A phenylalanine in one of the target's loops offered its ring to both the hypervariable loops and the framework of an antibody. That target was a type 11 methyltransferase from Bifidobacterium pseudolongum, or possibly one domain of it, and the binder was an Fv. All structures and outcomes here came from computational prediction, and none was verified by experiment.

Target: MGKDKQTLLLETLRVLKKGGTFAIHDIMSKARYGDMNAFVSKLKAMGYEDVQLIDTTDGKFMSRKEAVLLGLCGSTLLIGKK

Starting design: VH: QVQLQESGPGLVKPSETLSLTCTVSGGSILSSRYEWGWIRQPPGKGLEWIGSIYIGGVTFYNPSLKSRVTISVDTSKNQFSLKMNSMTAADTAVYYCARIKLPDIGGILDIGNGSIDYWGQGTLVTVSS VL: QSALTQPPSVSGAPGQRVAISCTGSSAVNFDDFDVHWYQQLPRTAPKLLIYGNDKRASGVPDRFSGSQSGTSASLVITGLQPEDEADYFCQSYDRSLRARVFGTGTKVTVL

Predicted structure:
């Protein structure tokens, strides 16, 4: 289940134009996406640059109240350069 | 439907900091589908991208301006802002705030290929001694 | 200088066809990064005209079309109208600067 999501992400990233910044914003639970910290390490080893996971509901950009109201608690941004 | 409105001073002294705010109405700035950006145009001249901010506080700056520029958001007011330090006469321009729409390819947002689909009306900033 | 070069001006009579070129560099390749076009009517803010190389923005007449190949892109206006008199800017992404870049701008004059 988590491996299926990571495989789909790799396929989509493969066909993206080179040299640009990519982003995925989703609820990235381990059940849905698998180990995303390991996935970040894998992307870095493949040559993707500046790969980060950012918690978008930690209060810096979106308040906890806003995240609850919008159903976005636990939302994560995966961002990097191809 | 979405509207962007710049606000801030029209006159800035040399070496001082420009501070502009863009108020967004008709849509939320809390979206992974858009960046929120600033572009400027010296009178009678072309357009220059300054930078943008994306969800999670991620910023992208024109490298020629990066050392002087900070872009930030205030989600409670649905606003984003530009600060530009050390202003000179060369910085006299109309400043536009903008929404940048990101292409979606299989659930992945392609930030490098975003287009500016809404512009503010622009505000003239004059740097004068 | 700018990474995207446009002719300073083009002109045509009403009903004619005009084309505006946008030429990139080794750092700006339209096979990798899209070109977008903006129209700026006198004393107004720019507005999006063409995005993703060839897609018309909402409300843009079909007499406007875009194309690209390699480091060259083109905006074509057929059936030129007096209200098309404006400045036109292309925009893309410079991979070496890692920044959005605009073309030098083209004034279209309707005779």
């Amino acid at each position: 289940m988590g491996k299926d999501k990571q495989t789909l992400l790799l396929e989509t990233l493969r066909v993206l134009k080179k040299g640009g910044t990519f982003a995925i914003h989703d609820i990235m639970s381990k059940a849905r996406y698998g180990d995303m910290n390991a996935f970040v390490s894998k992307l870095k080893a493949m040559g993707y640059e500046d790969v980060q996971l950012i918690d978008t509901t930690d209060g810096k950009f979106m308040s906890r109240k806003e995240a609850v109201l919008l159903g976005l608690c636990g939302s994560t941004l995966l961002i990097g350069k191809k | 439907q979405v509207q962007l409105q710049e606000s801030g001073p029209g006159l800035v002294k040399p070496s001082e900091t420009l501070s502009l705010t863009c108020t967004v109405s008709g849509g939320s700035i809390l979206s992974s589908r858009y960046e929120w950006g600033w572009i400027r145009q010296p009178p009678g001249k072309g357009l220059e991208w300054i930078g943008s901010i994306y969800i999670g506080g991620v910023t992208f700056y024109n490298p020629s301006l990066k050392s002087r520029v900070t872009i930030s958001v205030d989600t409670s007011k649905n606003q984003f802002s530009l600060k530009m330090n050390s202003m000179t006469a060369a910085d006299t321009a109309v400043y536009y705030c903008a929404r940048i729409k990101l292409p979606d390819i299989g659930g992945i947002l392609d930030i490098g290929n975003g287009s500016i689909d809404y512009w503010g009306q622009g505000t003239l900033v004059t740097v004068s001694s | 200088q700018s990474a995207l070069t446009q002719p300073p001006s083009v002109s045509g009579a009403p009903g004619q066809r005009v084309a505006i070129s946008c030429t990139g560099s080794s750092a700006v390749n339209f096979d990798d990064f899209d070109v977008h076009w903006y129209q700026q009517l006198p004393r107004t803010a720019p507005k999006l005209l063409i995005y993703g190389n060839d897609k018309r923005a909402s409300g843009v007449p079909d007499r406007f079309s875009g194309s690209q190949s390699g480091t060259s892109a083109s905006l074509v206006i057929t059936g030129l109208q007096p209200e098309d008199e404006a400045d036109y800017f292309c925009q893309s992404y410079d991979r070496s600067l890692r920044a959005r870049v605009f073309g030098t701008g083209t004034k279209v004059t309707v005779l």

Residues marked HC or LC belong to the antibody's heavy or light chain, numbered sequentially along each, and unmarked residues belong to the target.

At the start, HC Leu30, HC Ile55 and HC Val73 all touched that loop residue, Phe61. CDR-H3 formed backbone hydrogen bonds with Thr21 and Ala23 in a target strand, while the light chain made salt bridges with Lys17, Glu49 and Asp50.

The first design had tryptophan in place of HC Tyr54 and valine in place of HC Ile108, and it ranked far worse than the start. The tyrosine had rested on Ala23 and Leu77, and the isoleucine against a largely hydrophobic patch of Leu9, Thr12, Leu13, Phe22 and Ile24. The new complex could not be modelled with confidence. Crowding by the larger ring and underfilling by the shorter valine were both plausible, but could not be separated.

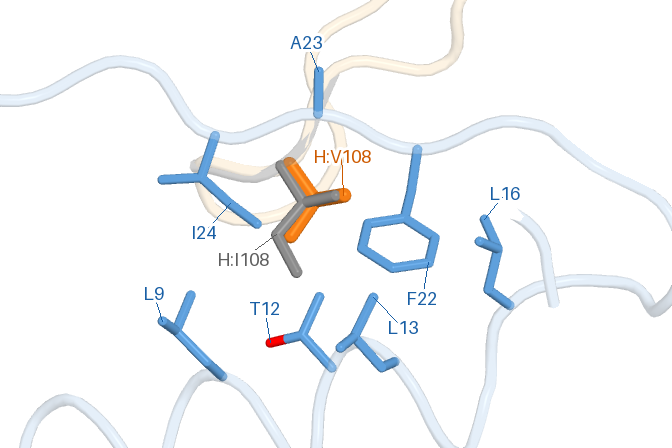
Valine in place of HC Ile108 near Leu9, Leu13, Phe22 and Ile24, with the old side chain gray, the new one orange and target residues blue. In every panel, a dashed line is a polar contact in that particular model; the discussion ignores those that don't recur across predictions.

Isoleucine in place of LC Phe33 was predicted to be harmless, though no gain. The flat ring had lain over Gly19 and Gly20, whereas the branched isoleucine found no lasting contact. A few contacts elsewhere disappeared and LC Arg95 gained a hydrogen bond to the Lys18 backbone. The ring seemed dispensable, and the start remained the running best.

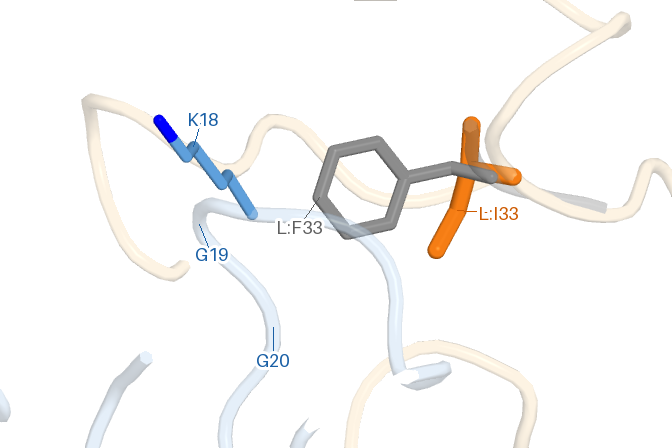
Isoleucine in place of LC Phe33, with Lys18, Gly19 and Gly20.

With tyrosine in place of HC Leu109 and glycine in place of LC Arg95, the modelled interface improved. The tyrosine kept the backbone hydrogen bond to Ala23 but lost the leucine's packing there. The arginine had lacked a stable partner, while the glycine made a backbone hydrogen bond to Lys81, perhaps because shedding a long, positive side chain eased its approach to a lysine. LC Arg98 gained a hydrogen bond to Thr21, and the salt bridges to Lys17 and Glu49 were lost. Both substitutions entered the running best, with their separate shares unknown.

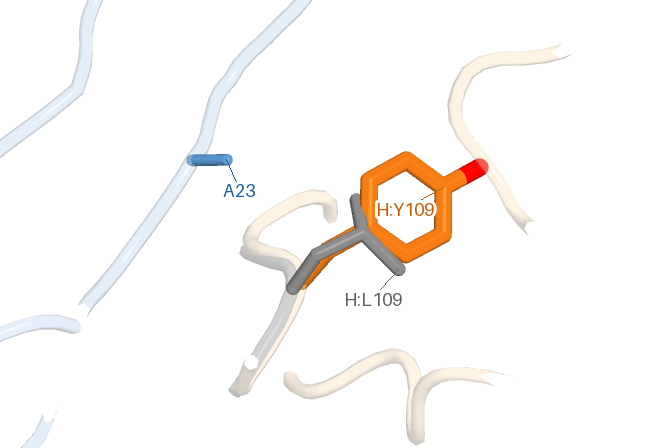
Tyrosine in place of HC Leu109, beside Ala23.

Phenylalanine in place of HC Gly112 had a strongly negative predicted effect. The glycine had only grazed Thr21, and with the ring present no reliable binding arrangement emerged. Glycine fits tight spaces and allows unusual backbone angles, and CDR-H3 may have needed either property here.

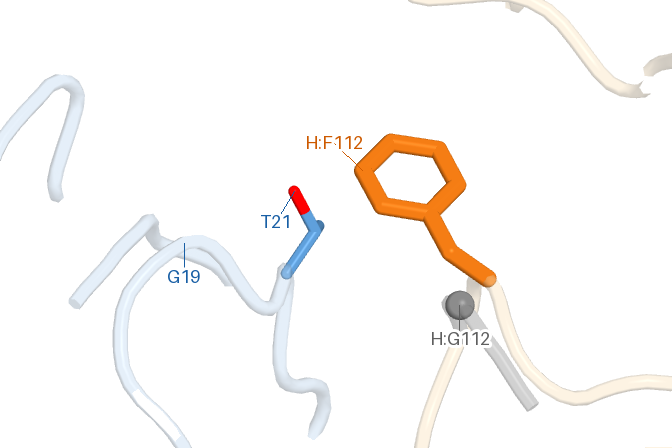
Phenylalanine in place of HC Gly112, with Gly19 and Thr21.

Tyrosine in place of HC Ser32 ranked far below the running best. Both side chains touched His25, but HC Ile55 now reached Thr56 and HC Ile108 lost Leu9. The added bulk may have shifted the antibody on the target.

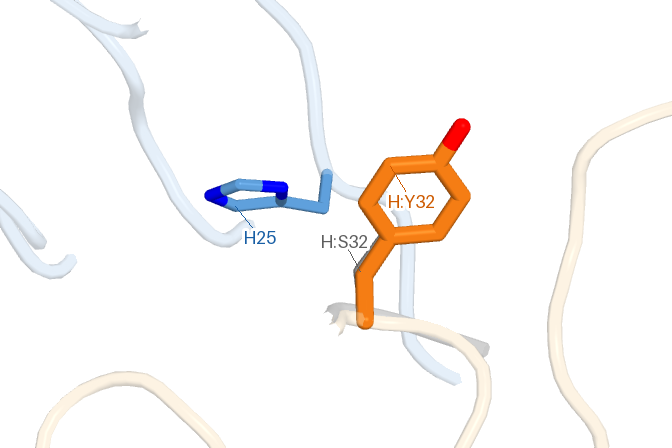
Tyrosine in place of HC Ser32, beside His25.

Isoleucine in place of HC Leu30 was predicted to be helpful. In the running best, this CDR-H1 leucine had packed against Phe61, Met62 and Leu70. The isoleucine kept the last two and traded Phe61 for Glu66. Since size and hydrophobicity were preserved, branching nearer the backbone probably suited this surface between loop and helix. The substitution was carried forward.

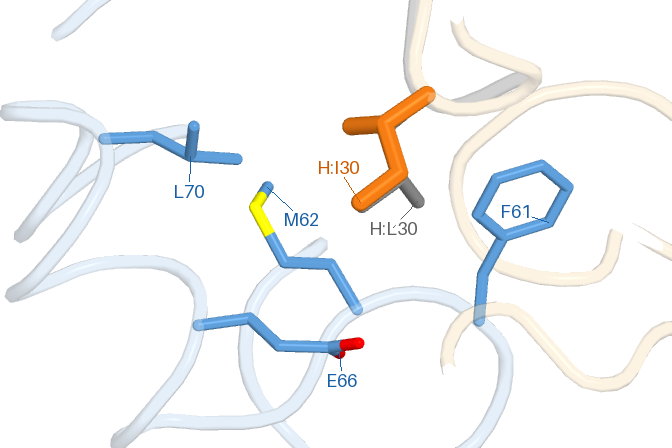
Isoleucine in place of HC Leu30, with Phe61, Met62, Glu66 and Leu70.

With lysine in place of HC Tyr54, the modelled interface deteriorated sharply. The lysine still reached Ala23 but not Leu77, and new contacts from HC Val58 and HC Ile111 to Ile79 did not compensate. A flexible, charged chain was presumably a poor replacement for a broad ring on these nonpolar strand residues.

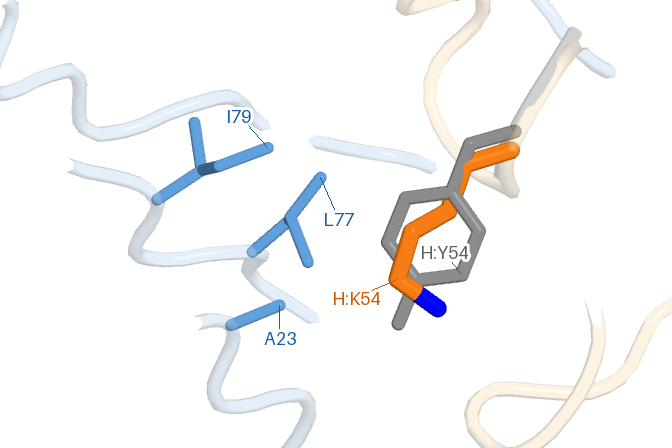
Lysine in place of HC Tyr54, with Ala23, Leu77 and Ile79.

Proline in place of HC Tyr54 was predicted to be very harmful. It held neither Ala23 nor Leu77, and HC Ile30 lost Leu70, although other residues moved onto Ala23 and Ile79. Proline has little reach and also constrains the backbone. Taken with the lysine, it suggested that covering Leu77 mattered.

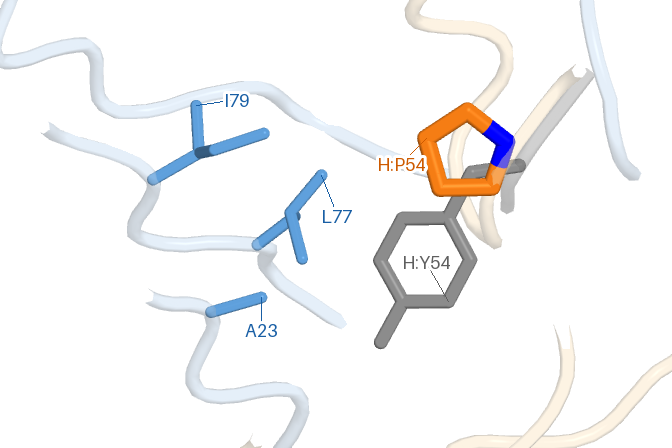
Proline in place of HC Tyr54, with Ala23, Leu77 and Ile79.

A design with tryptophan in place of HC Ile29 and histidine in place of LC Arg98 ranked much worse. The isoleucine's faint contact with Phe61 vanished. The histidine touched Gly19 and Lys81 and hydrogen-bonded to the Gly19 backbone but, being shorter and mostly neutral, lacked the arginine's salt bridge to Asp50 and its bond to Thr21. HC Ile30 also lost Leu70, and HC Thr75 its hydrogen bond to Glu66. Either substitution could have been responsible.

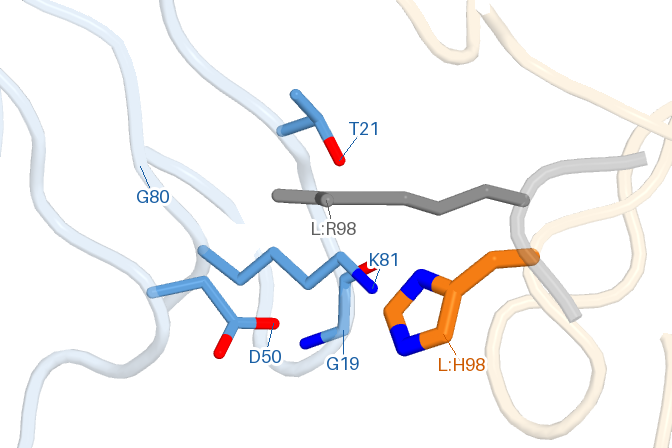
Histidine in place of LC Arg98, with Gly19, Thr21, Asp50 and Lys81.

The predicted effect of tyrosine in place of HC Ser32, together with tryptophan in place of HC Ile108, was negative. This time the tyrosine added Thr56, Ser75 and Leu77 to its His25 contact, with a hydrogen bond to Thr56. The tryptophan kept Thr12, Phe22 and Ile24 and gained Leu16, but lost Leu9 and Leu13, as though the rigid ring sat differently in the patch. More extensive contact did not mean a better design, and the cost could not be assigned to one substitution.

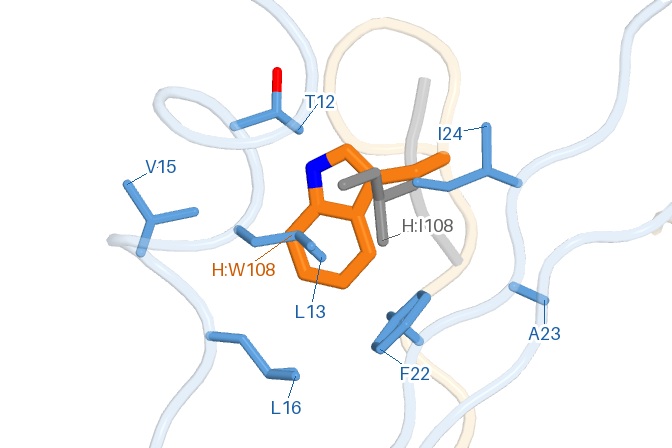
Tryptophan in place of HC Ile108, with Thr12, Leu13, Leu16, Phe22 and Ile24.

Phenylalanine in place of HC Ser32 ranked worse. It touched His25 just as serine had, so the contacts offered no explanation. With tyrosine also unfavorable, the position appeared to prefer its small polar residue to an aromatic ring.

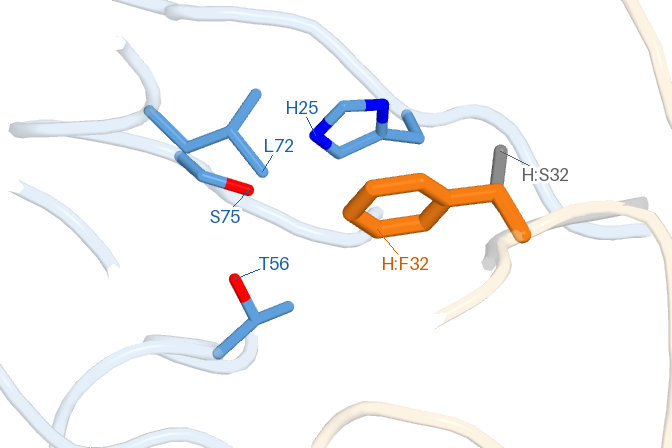
Phenylalanine in place of HC Ser32, with His25, Thr56, Leu72 and Ser75.

Glycine in place of HC Asp110 caused a large deterioration in the modelled interface. Both residues merely brushed Thr21, but LC Arg98 lost its hydrogen bond to that threonine and came close to the like-charged Lys81. The aspartate may have steadied CDR-H3 or balanced nearby positive charge.

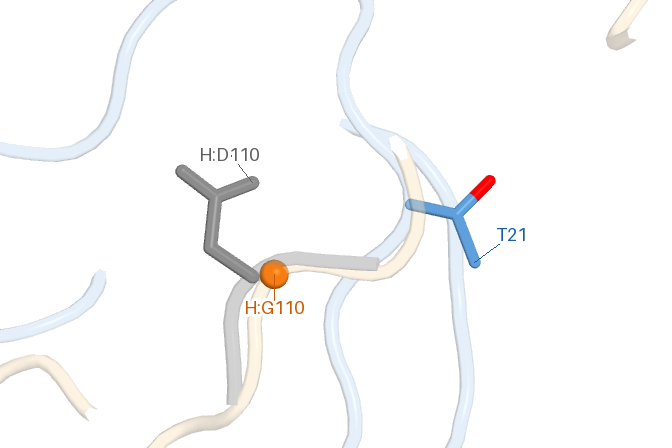
Glycine in place of HC Asp110, beside Thr21.

Glutamate in place of HC Pro103, paired with proline in place of LC Asp34, had a positive predicted effect. Neither position held a steady target contact before or after. Elsewhere, HC Val58 gained Ile79, HC Asp110 gained Leu16, and LC Asp32 formed a salt bridge with Lys17. LC Gly95 lost its bond to Lys81, and LC Arg98 its links to Thr21 and Asp50. Removing one proline and adding another may have reshaped the loops. The pair joined the running best.

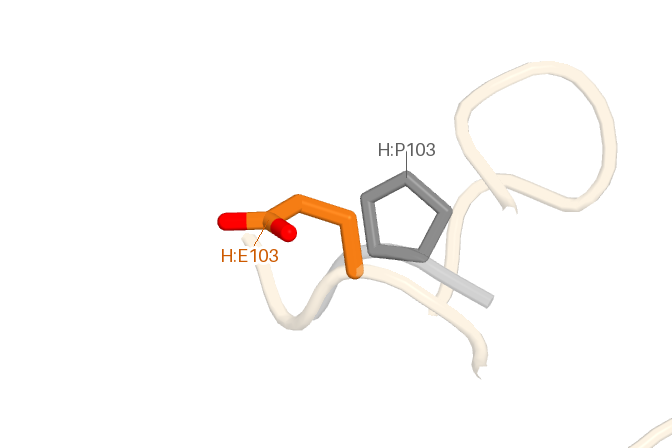
Glutamate in place of HC Pro103, with no target residue near enough to draw.

Threonine in place of LC Gly95 left the ranking essentially unchanged. It turned a faint touch on Gly19 into packing, so there was apparently room for a small side chain but little reward for it. The glycine stayed.

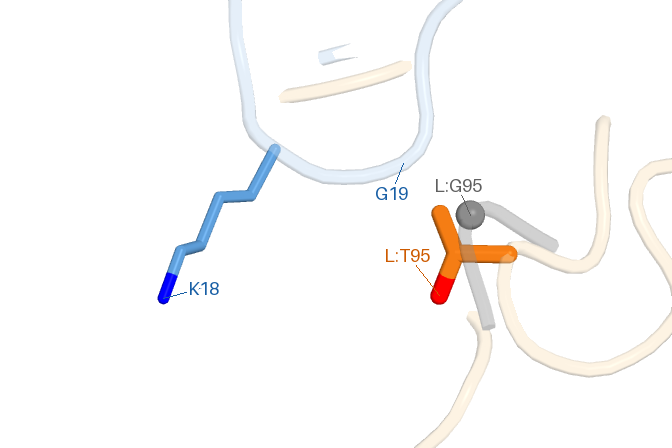
Threonine in place of LC Gly95, with Lys18 and Gly19.

The predicted effect of phenylalanine in place of HC Tyr109 was neutral. The backbone hydrogen bond to Ala23 persisted, suggesting that the hydroxyl contributed little. The tyrosine was retained.

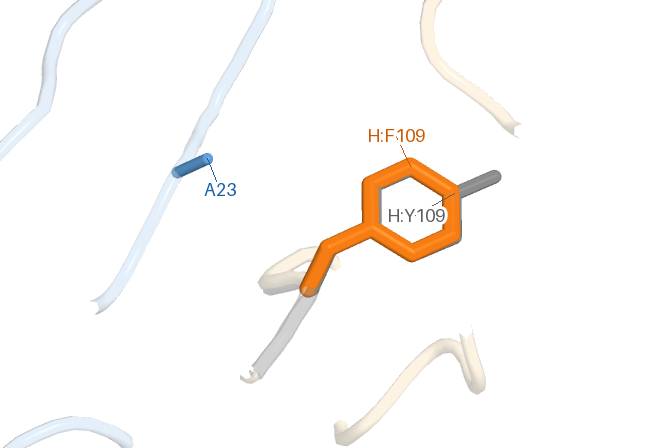
Phenylalanine in place of HC Tyr109, beside Ala23.

The best design overall carried HC Ile30, HC Glu103, HC Tyr109, LC Pro34 and LC Gly95. It ranked far better than the start, and its interface was predicted with confidence.

Final design: VH: QVQLQESGPGLVKPSETLSLTCTVSGGSIISSRYEWGWIRQPPGKGLEWIGSIYIGGVTFYNPSLKSRVTISVDTSKNQFSLKMNSMTAADTAVYYCARIKLEDIGGIYDIGNGSIDYWGQGTLVTVSS VL: QSALTQPPSVSGAPGQRVAISCTGSSAVNFDDFPVHWYQQLPRTAPKLLIYGNDKRASGVPDRFSGSQSGTSASLVITGLQPEDEADYFCQSYDGSLRARVFGTGTKVTVL

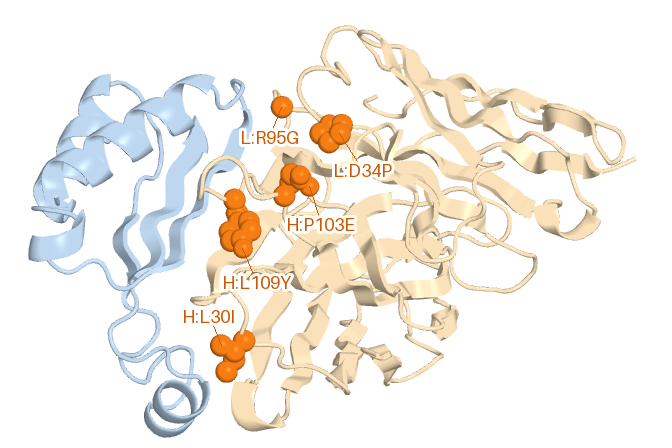
The final complex, with the target pale blue, the binder pale orange and the side chains that differ from the start as orange spheres.

For this target, the predictions favored a CDR-H3 whose backbone paired with Ala23 and Thr21 through HC Tyr109 and HC Ile111, with either tyrosine or phenylalanine at HC 109. Nonpolar packing surrounded this pairing: HC Tyr54 covered Ala23 and Leu77, isoleucine at HC 30 lay against Met62 and Leu70, and HC Ile108 occupied the patch around Phe22, although that position was never varied alone. On the charged edge, the best model placed LC Asp32 by Lys17 and LC Arg98 by Glu49, while LC 33 and LC 95 tolerated some change.

The predictions also favored keeping serine at HC 32, aspartate at HC 110 and glycine at HC 112, despite their modest contacts. They argued against aromatic rings at HC 32 or HC 112, lysine or proline at HC 54, and glycine at HC 110.